# Exploring substitutions in a minibinder against a SocA-like antitoxin

The target was an antitoxin SocA-like Panacea domain-containing protein from Microvirga.

Target sequence: MAYPPIAVANTLIARHAASGGITHKRIQTLCYLLYGWSIPILGKPLLTEAPEVWSEGPIFGRLFARLSSYGDAPITEPVQVKGCPAVPDEDTITHELIEWVDERHAGLPEASLSLLAHGPNSPWRRVAEEHHFLLSDPIEIPQAVIAHHFTAQARQVSLIQ

Starting 70-residue minibinder: MKPKHLRAAFKEHLQHSGVLFYLKMAGAPSEVIEKLEKVLESGDEEKTKKYTDKLADKIIEHIIDKPPKQ

The binder's first helix lay against two stretches of the target, with H5 hydrogen bonding to target E96, L6 nestled among target I41, E96, L97 and W100, and H13 reaching the backbone of target P40. From the second helix, Y22 and A26 met target T151 and A154. From the fourth, I63 and I64 leaned on target W100.

All structures and effects described here come from computation and have not been checked by experiment. Each mutant was compared with the best design so far, called the reference.

## A9V/G27A

The A9V/G27A mutant was predicted to bind more weakly. Binder position 9 still rested on target I93, and loop position 27 still only grazed target R155. Elsewhere, binder H13 lost target I41 while other contacts formed, leaving no clear explanation.

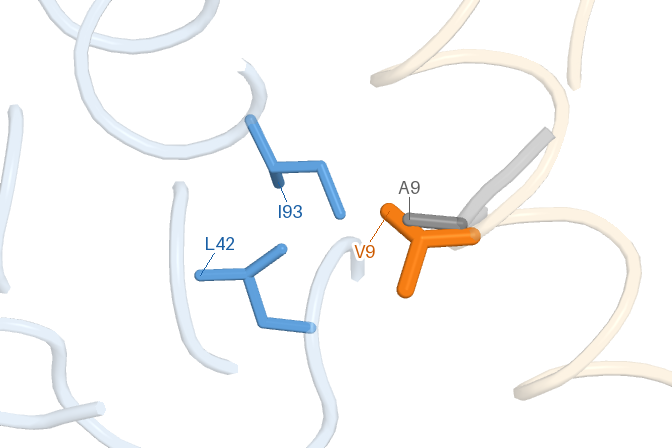
A9V beside target L42 and I93, with the old side chain gray, the new one orange and target residues blue. Each close-up shows one of several predicted models, with close polar atoms joined by dashes; a bond that most other predictions lack is treated as absent in the text.

## Y22F/H62Q

With Y22F/H62Q, predicted affinity fell sharply. Binder Y22 had touched target P40, T151 and A154, while H62, in the fourth helix, had met target Q156 and V157. The mutant could not be placed reliably, and neither substitution could be singled out.

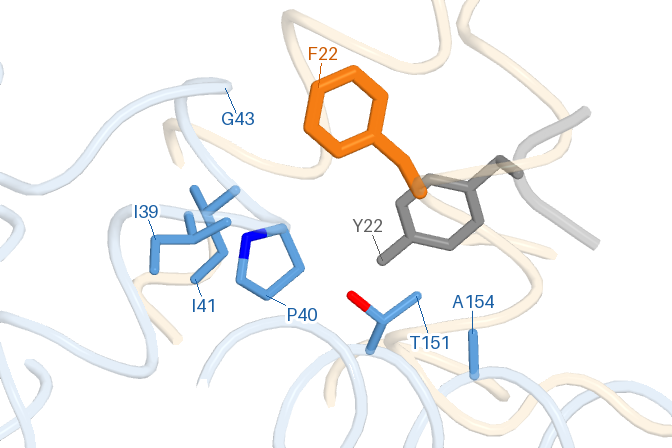
Y22F overlaid on the reference pose, near target P40, T151 and A154.

## H5D/H62Q

Predicted binding was far weaker for H5D/H62Q, and no dependable pose emerged. Aspartate at binder position 5 may have repelled target E96, the histidine's former partner, although the recurring H62Q was also a suspect.

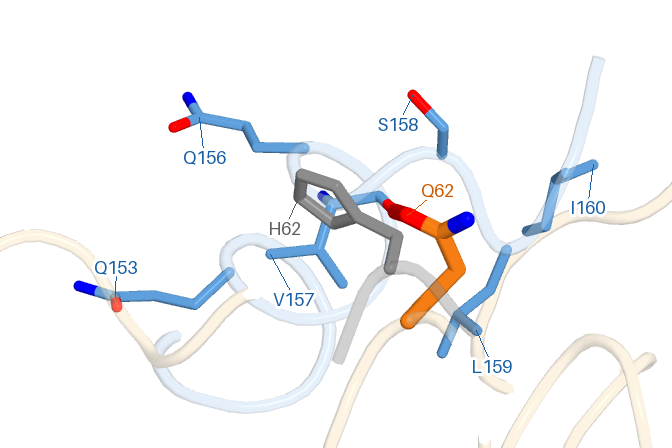
H62Q near target Q153, Q156 and V157.

## L55E

The calculation strongly disfavored L55E, leaving the binding mode uncertain. This fourth-helix leucine had no persistent target contact, so the interface offered no explanation. A charge here might have disturbed the binder's own packing.

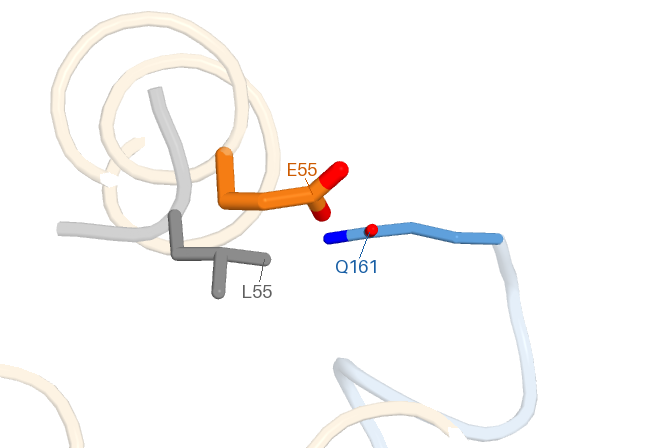
L55E overlaid on the reference pose, near target Q161.

## L23A/I64Y

L23A/I64Y was expected to reduce affinity greatly, and gave no reliable pose. Binder I64 had held target W100 through packing and a backbone hydrogen bond, whereas second-helix L23 had no regular target partner. Tyrosine may have crowded the tryptophan, or alanine may have loosened the fold.

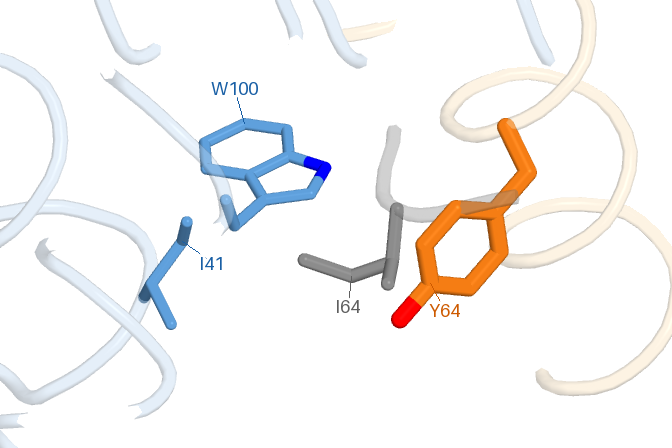
I64Y overlaid on the reference pose, near target I41 and W100.

## H5R/D53S

The H5R/D53S mutant was predicted to bind more tightly and became the reference. Binder R5 kept the histidine's contacts with target T92 and E96, and its positive charge now formed a salt bridge with that glutamate. Binder position 53, in the fourth helix, stayed off the interface. Arginine was therefore the likelier contributor, though the two arrived together.

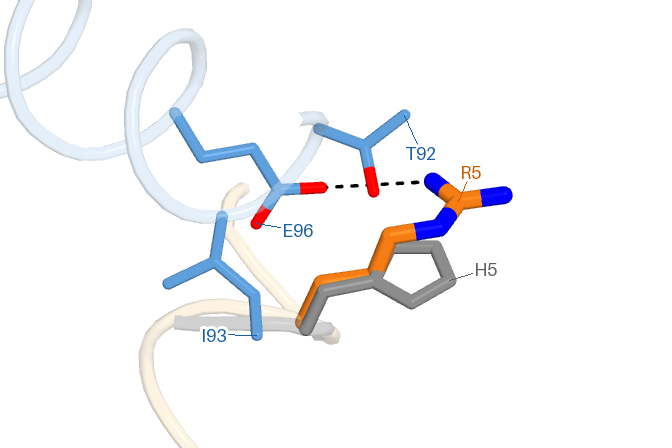
H5R beside target T92, I93 and E96.

## R5K/L6I

Predicted affinity dropped steeply with R5K/L6I, and the binder's placement became uncertain. Lysine preserved the charge that had paired with target E96, but with less reach. Isoleucine branches closer to the backbone than leucine and may have fitted poorly among target I41, L97 and W100. Either could have been responsible.

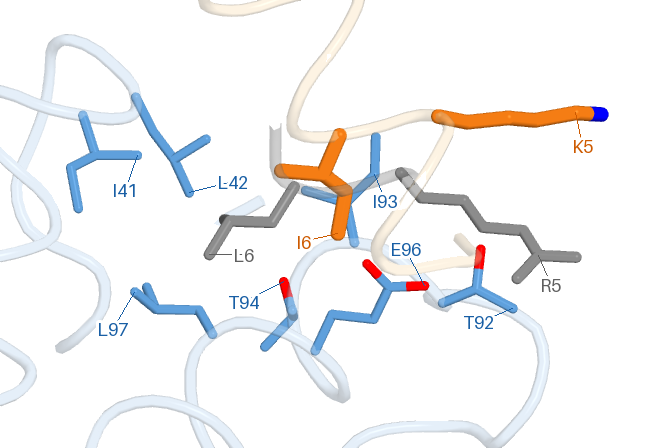
R5K/L6I overlaid on the reference pose, near target I41, E96 and L97.

## Y22F

On its own, Y22F was expected to enhance affinity, and it was carried forward. The binder's ring still lay on target P40, T151 and A154, although binder I63 lost a contact with target Q153. The ring's largely nonpolar patch plausibly suited a side chain without a hydroxyl. This also cast suspicion on H62Q in the earlier pair, though the background had since changed.

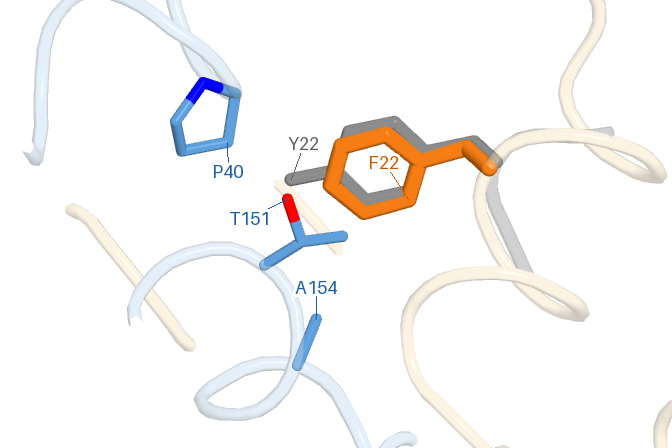
Y22F against target P40, T151 and A154.

## R5L

R5L left predicted binding about the same, so the reference kept arginine. Leucine gave up the salt bridge to target E96 and the contacts with target T92, but retained packing and a backbone hydrogen bond with E96. The salt bridge was apparently dispensable.

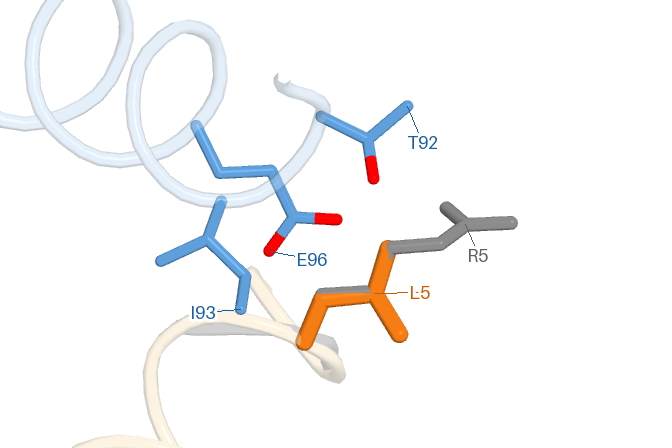
R5L beside target T92, I93 and E96.

## R5Y/Q70N

The R5Y/Q70N mutant was predicted to bind much more weakly, with no trustworthy arrangement on the target. The binder's terminal Q70 had only brushed target L116, so suspicion fell mainly on the bulky ring replacing arginine beside target T92 and E96.

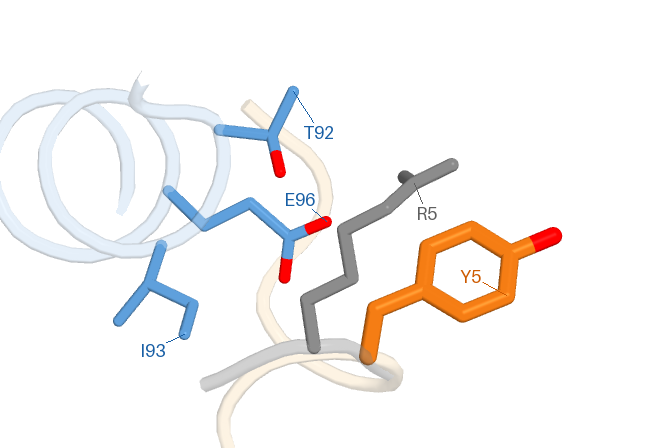
R5Y overlaid on the reference pose, near target T92, I93 and E96.

## H13Q

Predicted affinity fell with H13Q. Glutamine still lay against target I41, L42 and G43 but lost the hydrogen bond to the backbone of target P40, suggesting that histidine's ring positioned its donor better. Binder I63 also lost target I41, while binder I59 gained target V157.

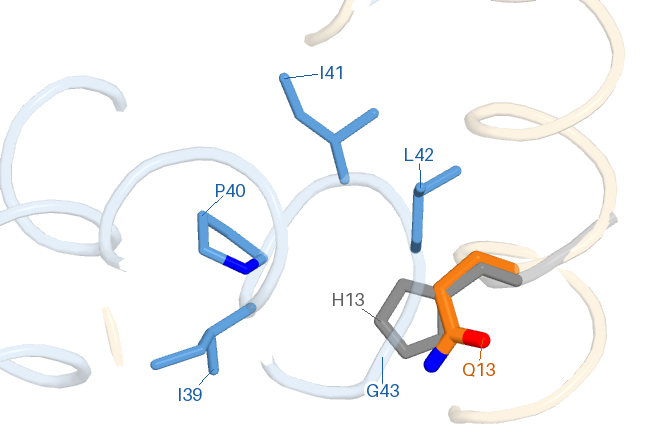
H13Q beside target P40, I41, L42 and G43.

## K4Y/F22A

K4Y/F22A was heavily disfavored by the calculation. Binder position 4 kept its backbone hydrogen bond to target E96, but A22 no longer reached target P40, T151 or A154, and the binder shifted. Losing the ring that covered this patch was the likelier cause.

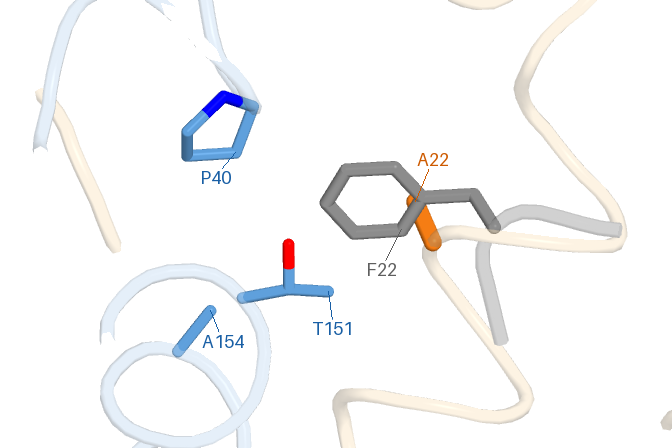
F22A with target P40, T151 and A154.

## R5A/G27Y

For R5A/G27Y, predicted binding was weaker. Binder A5 touched target T92 and I93 but lacked arginine's salt bridge and its hydrogen bond to T92. Binder Y27 gained packing and a hydrogen bond with target H148, while binder I63 lost target I41. The gains seemingly fell short of the losses, though the substitutions were not separated.

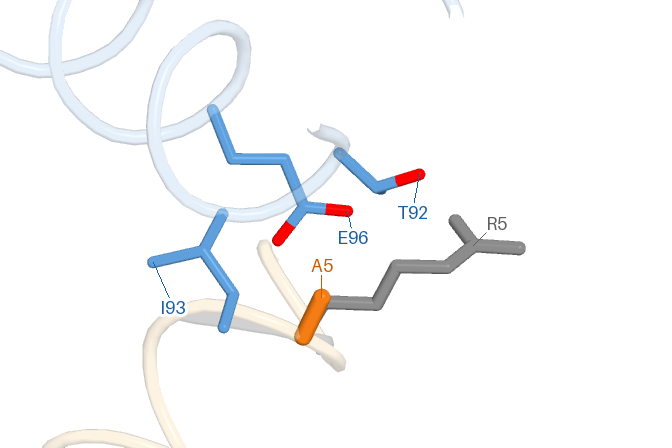
R5A beside target T92, I93 and E96.

## R5H

Restoring histidine with R5H was expected to reduce affinity sharply. Binder H5 made no lasting target contact and the pose moved, parting binder H13 and I63 from target I41, and binder F22 from target P40. Histidine had engaged target E96 in the starting design, so its behavior apparently depended on the background, which now included F22 and S53.

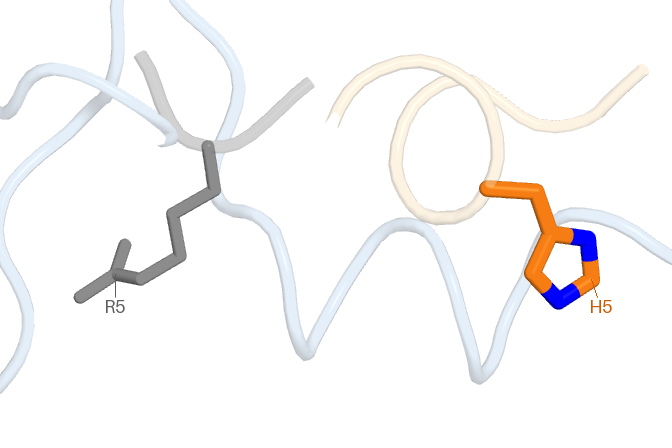
R5H, with the reference binder overlaid on the mutant's pose.

## K4H/V32W

Predicted affinity fell a long way with K4H/V32W, and no convincing complex emerged. Binder K4 had made a backbone hydrogen bond to target E96, while V32, in the third helix, had rested on target L159. Tryptophan may have been too large there, but its effect was not isolated.

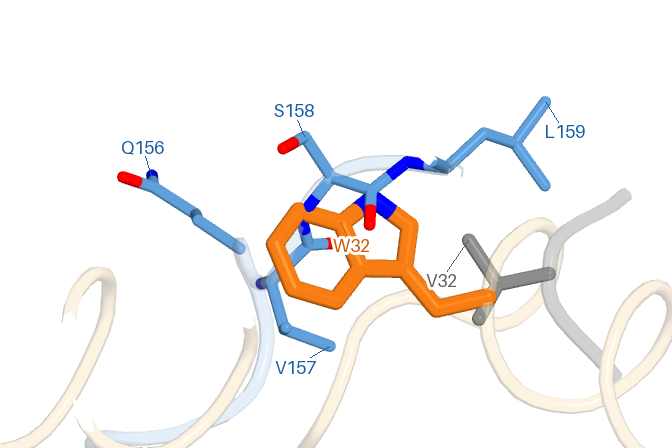
V32W overlaid on the reference pose, near target V157 and L159.

## P3H/K4P

The calculation favored P3H/K4P, which became the reference. In the binder's opening loop, P3 had touched only target E96, whereas H3 also reached target W100 and hydrogen bonded to target E99. Binder P4 lost the backbone hydrogen bond to E96, but proline often suits the start of a helix and may have helped orient the loop. Binder K2 gained a salt bridge with target E103, and binder L55 met target L159. The credit belonged to the pair.

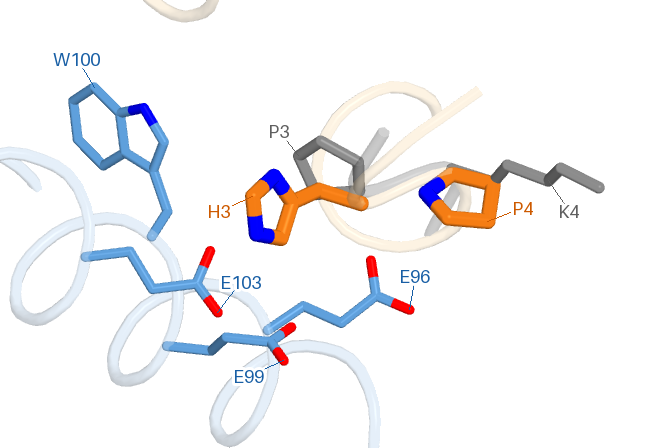
P3H/K4P beside target E96, E99, W100 and E103.

## P3H/K4P/H5R/Y22F/D53S together

The best design carried these five substitutions. It had a confidently modelled interface and was predicted to bind far more tightly than the starting design.

Final sequence: MKHPRLRAAFKEHLQHSGVLFFLKMAGAPSEVIEKLEKVLESGDEEKTKKYTSKLADKIIEHIIDKPPKQ

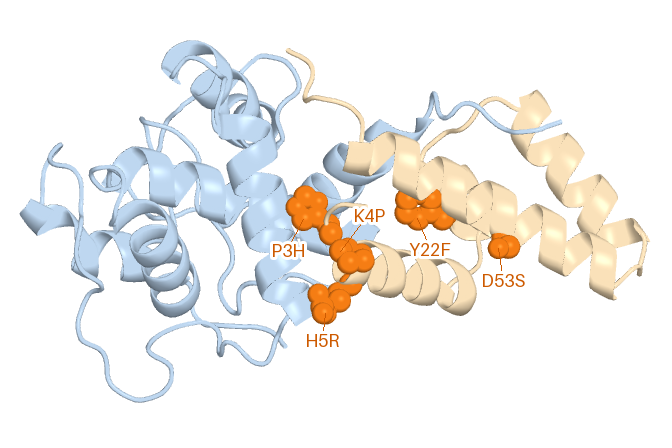
The whole final complex, with the target pale blue, the binder pale orange and side chains that differ from the start as orange spheres.

## What this target wants from a binder

The predictions favored positive or hydrogen-bonding side chains along the target's acidic E96, E99 and E103, supplied by binder R5, H3 and K2. Leucine served about as well at position 5, so packing may suffice there. They also favored phenylalanine at binder position 22, over target P40, T151 and A154, and histidine at position 13, facing the backbone of target P40. Binder L6, F10, I63 and I64 provided nonpolar contacts around target I41 and W100, although none was varied alone.

The calculation argued against glutamine at binder position 13, glutamate at 55, and a return to histidine at 5. Shrinking F22, replacing L6 or H62, and putting large aromatics at 5, 32 or 64 also looked best avoided, with less certainty because each came with a second substitution.